Biochemist: A tyrosine wedged among acidic residues marks this site on the DUF2171 domain-containing protein from an Actinomycetes bacterium.

Target: MLIEHGWVAVGRDGAELGKVAEVVGDSGSDIFNGLSISHGLLRSKRYVPAELVGTITEGRIELDLDADSFAALDDYDESPQA

Starting antibody Fv: VH: EVQLVESGGGLVQPKGSLKLSCAASGFTFSGHKMNWVRQAPGKGLEWVARIESKSSGYATYYADSVKDRFTISRDDSQSMLYLQMNNLKTEDTAMYYCVRPGRDRSGDGNIMHRYYWGQGTLVTVSA VL: DIQMTQSTSSLSASLGDRVTISCRASQDVIKLLNWYQQKPDGTVKVLIYYAKNLESGVPSRFSGSGSGTDYSLTISNLEQEDIATYFCQQKGRLPLTFGGGTKLEIK

Predicted starting complex, target first:
């Protein structure tokens, strides 16, 4: 099952944390490094390492962190497309 | 280049107040969450407070040791970070650092926007 | 809160030595761990992010390793400029917490 843009990411308590913006990794080898998760009305992004990605079902990803831990993660910057 | 310059430290009596400032330059300040971190003389580092960026709603977080006494704030138009410290105690004596947390560009293989630390401003709380 | 423990508070070593500084977390931090160098003048710089990734501009004689609760920083071919205190920090949960530091001195 391939993770797609816009899938819902939920925390350990079931609360929605955001939505998948990007699957981060080497797409040519299918190596998965993590996910960038967009969150809030202003669409800020946070990087979630693959180690924190739990159960994946169609359209839904469980993350192994709660809302406070998600808030602690560093911001993710994809940089302008070049 | 990124620069963070703290000011406003000094000698203050217990139960007094002091406001620290951090002038930021060399990056888009409004896009970054910011921290205060302190180090008591001869001791280790302690995280004090965080304020989120505008895109994350300016949410604030505090260490339990300073909760309800300290207030972190920012002025994005002037690229300034502040720490209002009230009801100061002798255990608040420390060097206070303004810290910009890192921003990750892709978790692996890319240069991380690194944590930048200011030079610190000393706060001494003494009777 | 996650406690970060650096069991060695000070180390003495000779120029050219290889030293390893340990850091243990009270809970699994899933490699969300940085290493910092604090020079004697108080300036602080990041060396390693996400447990093992070398920050740009940091000499390759620095390396990080570990997973779960156990992490380490290794400095090979020790140089005079490496005199500093080294701190680990977890960045996966608030409050952000630091190890107590390991002061490195050259014999």
């Amino acid at each position: 099952m391939l993770i797609e843009h816009g899938w819902v990411a939920v925390g350990r308590d079931g609360a929605e944390l955001g939505k998948v913006a990007e699957v981060v990794g080497d797409s040519g080898s299918d190596i998965f490094n993590g996910l960038s998760i967009s969150h809030g009305l202003l669409r800020s992004k946070r990087y979630v390492p693959a180690e924190l990605v739990g159960t994946i079902t169609e359209g839904r990803i469980e993350l192994d962190l709660d809302a406070d831990s998600f808030a602690a993660l560093d911001d993710y910057d994809e940089s302008p497309q070049a | 280049e990124v620069q963070l310059v703290e000011s406003g430290g000094g000698l203050v009596q217990p139960k007094g107040s002091l406001k620290l400032s951090c002038a930021a330059s060399g990056f888009t300040f409004s896009g970054h969450k910011m921290n205060w971190v302190r180090q008591a003389p001869g001791k280790g580092l302690e995280w004090v407070a965080r304020i989120e960026s505008k895109s994350s709603g300016y949410a604030t977080y505090y260490a339990d040791s300073v909760k309800d006494r300290f207030t972190i704030s920012r002025d994005d138009s002037q690229s300034m970070l502040y720490l209002q410290m009230n009801n100061l105690k002798t255990e608040d004596t420390a060097m206070y650092y303004c810290v910009r947390p890192g921003r990750d560009r892709s978790g692996d293989g890319n240069i991380m926007h690194r944590y930048y630390w200011g030079q610190g401003t000393l706060v001494t709380v003494s009777a | 809160d996650i406690q970060m423990t650096q069991s060695t508070s000070s180390l003495s070593a000779s120029l050219g030595d290889r030293v390893t500084i340990s850091c243990r977390a009270s809970q699994d931090v899933i490699k969300l761990l940085n290493w910092y160098q604090q020079k004697p003048d108080g300036t602080v710089k990041v060396l390693i992010y996400y447990a093992k990734n070398l920050e740009s501009g940091v000499p390759s004689r620095f390396s990080g390793s570990g997973s779960g609760t156990d992490y380490s920083l290794t400095i090979s071919n020790l140089e005079q400029e490496d005199i500093a205190t080294y701190f680990c920090q977890q960045k996966g949960r608030l409050p952000l917490t630091f190890g107590g530091g390991t002061k490195l001195e050259i014999k």

Structural biologist: The structures and binding changes are all computational predictions, not observations. Numbering is sequential along each chain, rather than by an antibody scheme.

Biochemist: What does heavy-chain G102R/Y115H do?

Structural biologist: It is predicted to be neutral. Neither the starting antibody nor this CDR-H3 variant docks convincingly, so the start remains the working design.

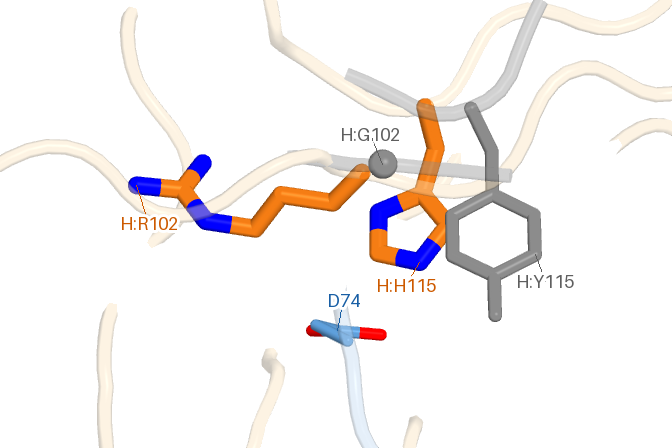
Heavy-chain G102R/Y115H near target Asp74, with old side chains gray, new ones orange and target residues blue. In every panel, a dashed line is a polar contact in that particular model; the text goes by what most predictions agree on, which may be fewer bonds.

Biochemist: And heavy-chain R50F/S56T/R105S with light-chain G92P?

Structural biologist: Predicted affinity hardly changes. There is still no reliable binding geometry, and nothing is kept.

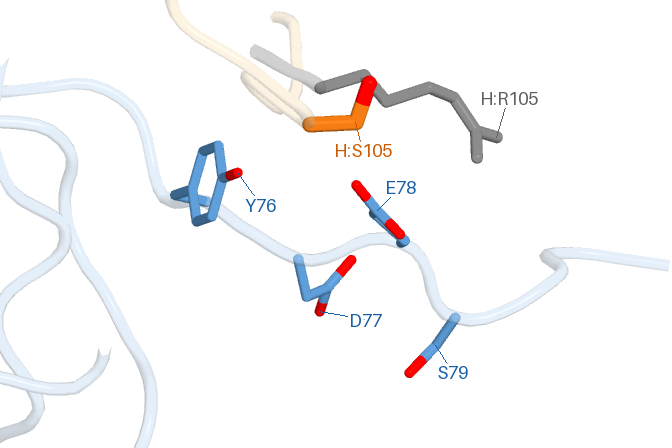
Heavy-chain R105S beside target Tyr76 through Ser79.

Biochemist: What about heavy-chain R105S alone?

Structural biologist: The modelled interface improves, and we keep it. The antibody now settles into place, with Ser105 in CDR-H3 against target Tyr76 and hydrogen-bonded, backbone to backbone, to target Asp77. A small polar residue may ease that approach, a benefit apparently masked by the previous step's other substitutions.

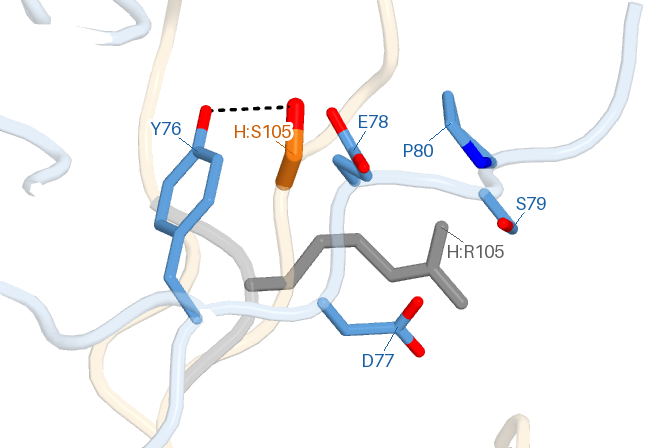
Heavy-chain R105S beside target Tyr76 through Pro80.

Biochemist: Light-chain D28W/K52N?

Structural biologist: Predicted affinity decreases sharply, so both are dropped. Light-chain Asp28 only grazes target Arg12, while light-chain Lys52 forms a salt bridge with target Glu51. The variant cannot be placed reliably, leaving the cause unclear.

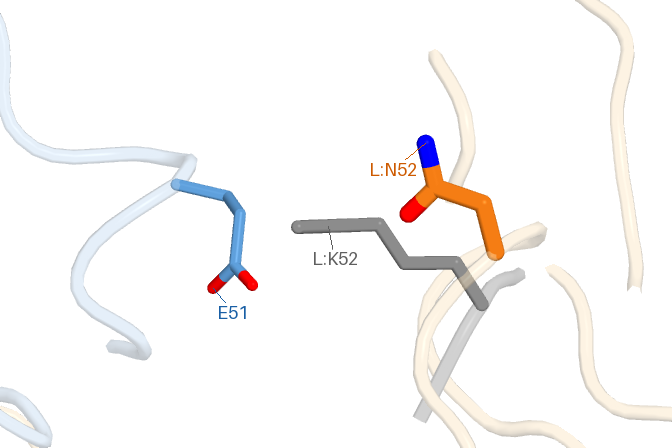
Light-chain K52N near target Glu51, overlaid on the earlier design's pose.

Biochemist: Heavy-chain P101G/N110G/H113Y with light-chain K52S?

Structural biologist: This is expected to be a much weaker binder and is discarded. Docking becomes uncertain, although the three original heavy-chain residues make little or no target contact. Perhaps two new glycines leave CDR-H3 too flexible.

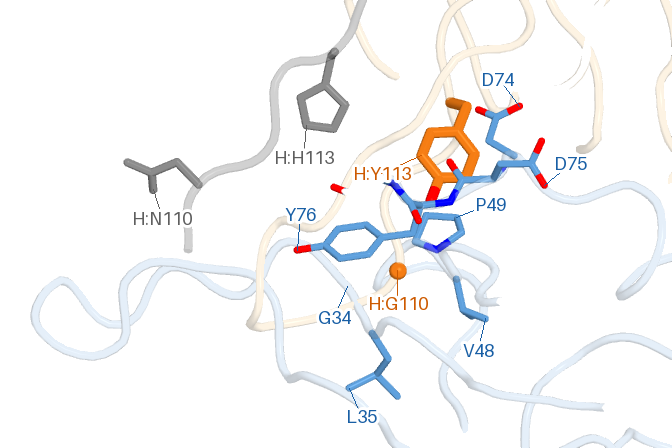
Heavy-chain N110G/H113Y near target Pro49 and Asp74 through Asp77, overlaid on the earlier design's pose.

Biochemist: How does heavy-chain R103L/S105A/G109L with light-chain R93K fare?

Structural biologist: The modelled interaction gets weaker, so the working design stands. Heavy-chain Arg103 pairs with target Asp74, heavy-chain Gly109 bonds to the backbone of target Gly25, and light-chain Arg93 pairs with target Asp66 and Asp68. Disturbing any of these could matter, but the variant offers no dependable structure to compare.

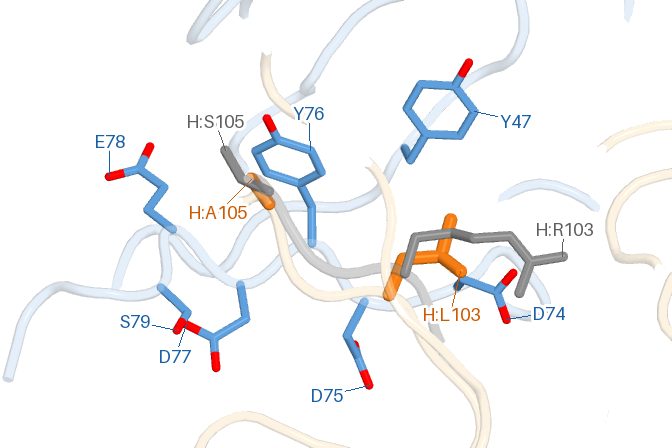
Heavy-chain R103L/S105A with target Tyr47 and Asp74 through Ser79.

Biochemist: Heavy-chain R103Y/D104Y?

Structural biologist: The pair is predicted to be beneficial and carries forward. Heavy-chain Tyr103 gives up arginine's salt bridge and lies against target Asp75 and Asp77. Heavy-chain Tyr104 takes over the backbone bonds to those aspartates and nestles against target Tyr47, Asp74 and Tyr76. Replacing an aspartate near target Asp77 plausibly relieves repulsion, though neither substitution is isolated.

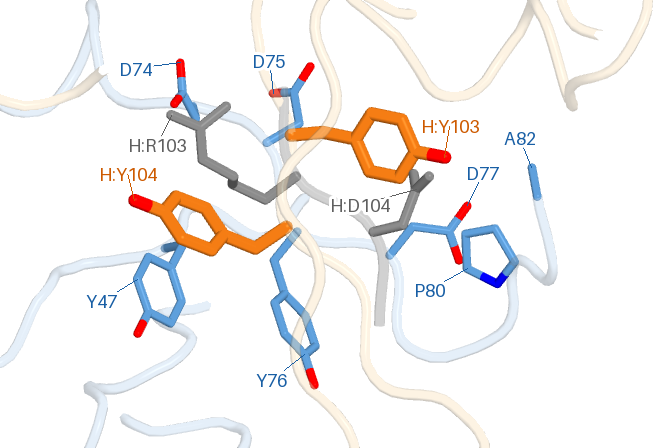
Heavy-chain R103Y/D104Y with target Tyr47 and Asp74 through Asp77.

Biochemist: Heavy-chain Y104W with light-chain R93E?

Structural biologist: The modelled interface deteriorates badly, and neither stays. Tryptophan preserves tyrosine's contacts, but light-chain Glu93 loses the salt bridge to target Asp66 and merely brushes target Ala72. Charge reversal beside an acidic patch is a likely cost; the larger ring may also contribute.

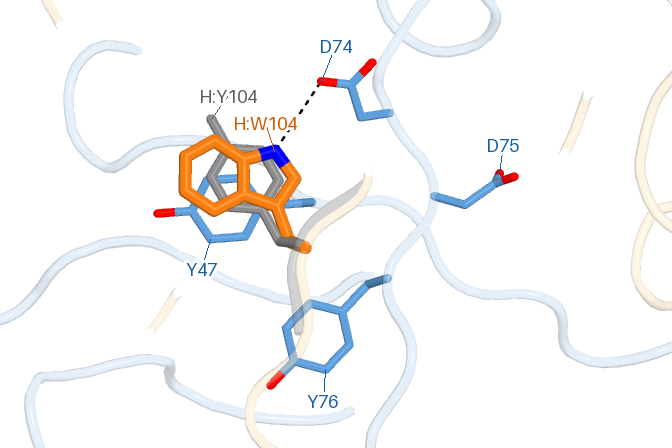
Heavy-chain Y104W with target Tyr47, Asp74, Asp75 and Tyr76.

Biochemist: Heavy-chain S55T/S105R with light-chain G92A/R93Y?

Structural biologist: Predicted affinity decreases, and the set is dropped. Heavy-chain Arg105 gains a salt bridge to target Glu22. However, light-chain Tyr93 reduces the bridge with target Asp66 to a hydrogen bond, and light-chain Ala92 loses a backbone bond to target Ser69. Those losses may outweigh the gain.

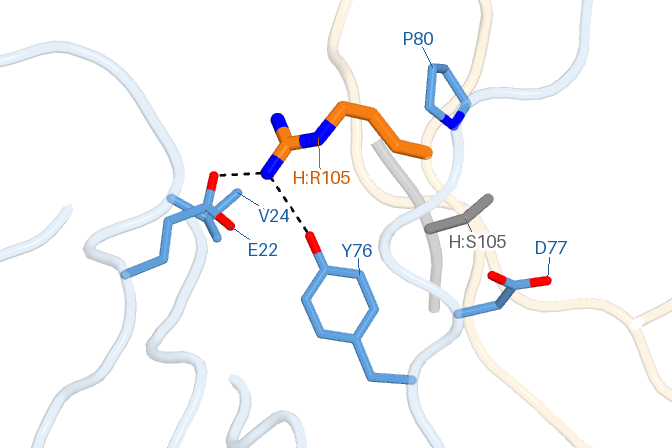
Heavy-chain S105R with target Glu22, Tyr76 and Pro80.

Biochemist: What happens with heavy-chain K33S/S106R/G109Y/H113Y?

Structural biologist: The modelled interaction gets stronger, giving a new working design with a shifted pose. In CDR-H1, Ser33 bonds to target Asp74, replacing a lysine that bridges to target Asp75 but sits near positively charged target Arg46. Heavy-chain Arg106 trades a bond to target Tyr76 for a salt bridge with target Glu22. Heavy-chain Tyr109 rests on target Gly25 and Asp26, while heavy-chain Tyr113 loses histidine's bond to target Asp74. Better charge matching may contribute.

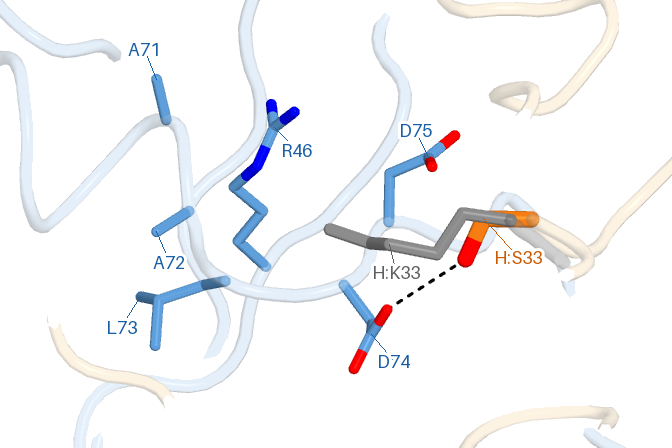
Heavy-chain K33S with target Arg46, Asp74 and Asp75.

Biochemist: Heavy-chain M112Q with light-chain G92A?

Structural biologist: This step is predicted to be neutral and is not adopted. Neither heavy-chain side chain engages the target steadily, and light-chain Ala92 retains glycine's backbone bond to target Ser69.

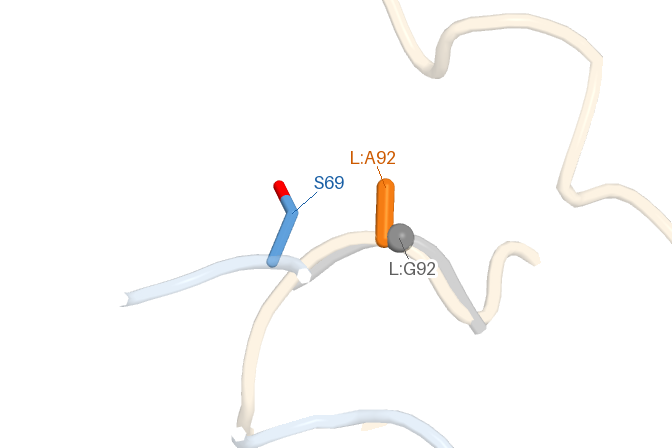
Light-chain G92A beside target Ser69.

Biochemist: And heavy-chain M112Q/Y116N with light-chain E55Y/G92A?

Structural biologist: Predicted affinity increases, and all four stay. The antibody shifts, bringing heavy-chain Gln112 against target Gln81 and switching heavy-chain Ser33 to target Asp75. The two positions distinguishing this step from the previous one make no lasting target contact before or after, so direct contacts do not explain their effect.

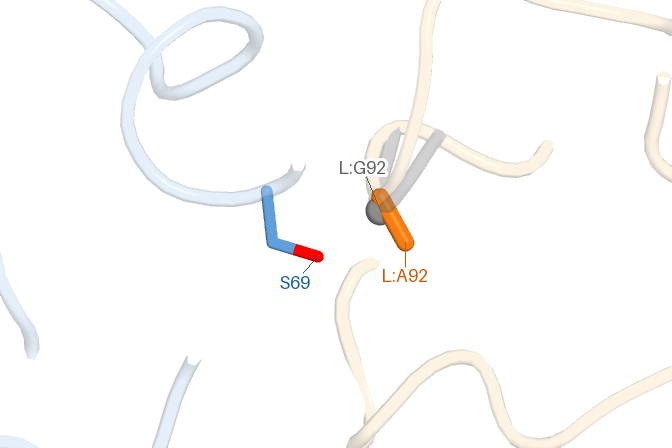
Light-chain G92A with target Ser69.

Biochemist: Heavy-chain G31D/N116Y with light-chain Y50F/K52S?

Structural biologist: This is expected to be a stronger binder and becomes the working design. Restored heavy-chain Tyr116 now meets target Ala82. Light-chain Phe50 loses a hydrogen bond to target Glu51 but spreads across target Pro49, Glu51 and Leu52, a patch that may suit a nonpolar ring. Light-chain Ser52 gives up only a glancing contact. Added packing could offset heavy-chain Asp31 sitting near like-charged target Asp77.

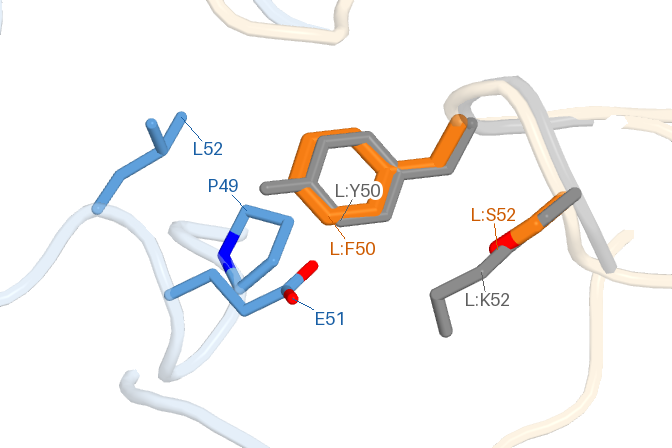
Light-chain Y50F/K52S with target Pro49, Glu51 and Leu52.

Biochemist: Heavy-chain S56Y/Y104F/R106H with light-chain F50G?

Structural biologist: The combination is predicted to be strongly deleterious and is set aside. Heavy-chain Tyr56 gains contacts and heavy-chain Phe104 keeps tyrosine's. But heavy-chain His106 loses the bridge to target Glu22, and light-chain Gly50 abandons the patch around target Pro49. Those losses seem the likelier causes.

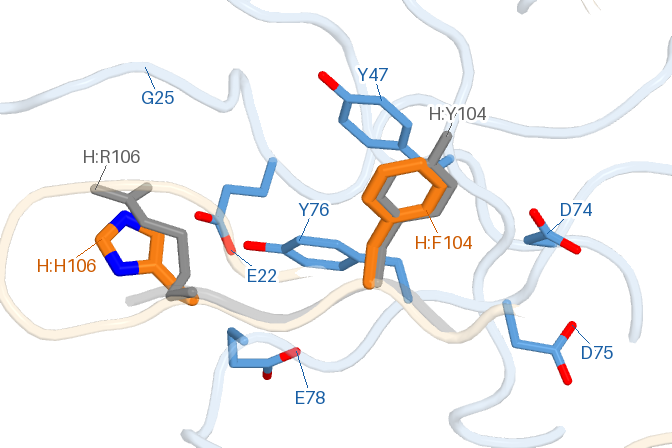
Heavy-chain Y104F/R106H with target Glu22, Tyr47, Tyr76 and Glu78.

Biochemist: Heavy-chain Y104H/Y116E with light-chain K31L/A92V?

Structural biologist: The modelled interaction gets much weaker, so none is kept. Heavy-chain His104 no longer reaches target Tyr76, heavy-chain Glu116 leaves target Ala82, and light-chain Leu31 cannot form lysine's salt bridge with target Glu51. Light-chain Val92 keeps its backbone bond. Several losses may add up.

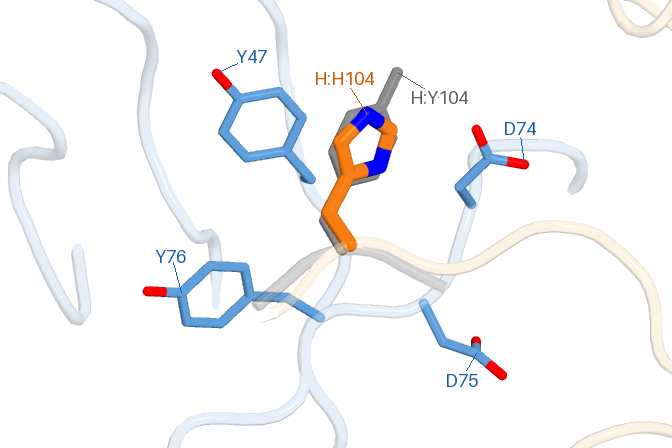
Heavy-chain Y104H with target Tyr47, Asp74, Asp75 and Tyr76.

Biochemist: Which design comes out best?

Structural biologist: The working design, with heavy-chain G31D/K33S/R103Y/D104Y/R105S/S106R/G109Y/M112Q/H113Y and light-chain Y50F/K52S/E55Y/G92A. Its interface is confidently modelled, and it is expected to bind far more strongly than the start.

Final sequence: VH: EVQLVESGGGLVQPKGSLKLSCAASGFTFSDHSMNWVRQAPGKGLEWVARIESKSSGYATYYADSVKDRFTISRDDSQSMLYLQMNNLKTEDTAMYYCVRPGYYSRGDYNIQYRYYWGQGTLVTVSA VL: DIQMTQSTSSLSASLGDRVTISCRASQDVIKLLNWYQQKPDGTVKVLIYFASNLYSGVPSRFSGSGSGTDYSLTISNLEQEDIATYFCQQKARLPLTFGGGTKLEIK

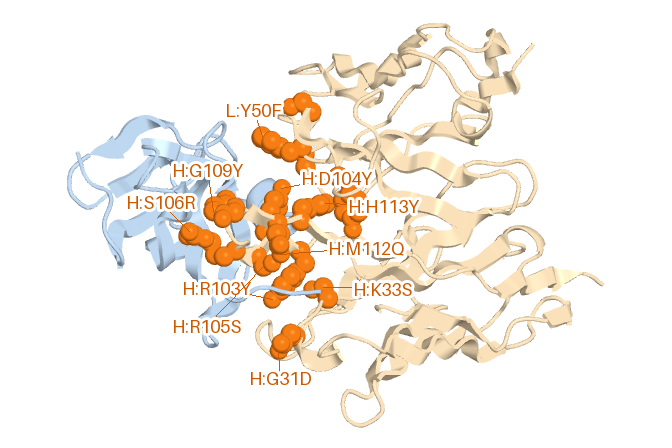
The final complex, with the target pale blue, the binder pale orange and side chains differing from the start as orange spheres.

Biochemist: So what does this target want from a binder?

Structural biologist: The predictions favor a CDR-H3 that pairs its backbone with target Asp75 and Asp77, with tyrosines at heavy-chain 103 and 104 and a small serine at 105. They favor positive partners for the surrounding acids: heavy-chain Arg106 for target Glu22, and light-chain Lys31, Lys91 and Arg93 for target Glu51, Asp74 and the Asp66–Asp68 pair, respectively. Nonpolar light-chain Ile30, Leu32 and Phe50 cover the patch around target Leu52.

They argue against an acid at heavy-chain 104, replacing light-chain Arg93, stripping the ring from light-chain 50 or adding glycines to CDR-H3. Only heavy-chain R105S is assessed alone, so the other preferences are inferred from contacts and grouped substitutions.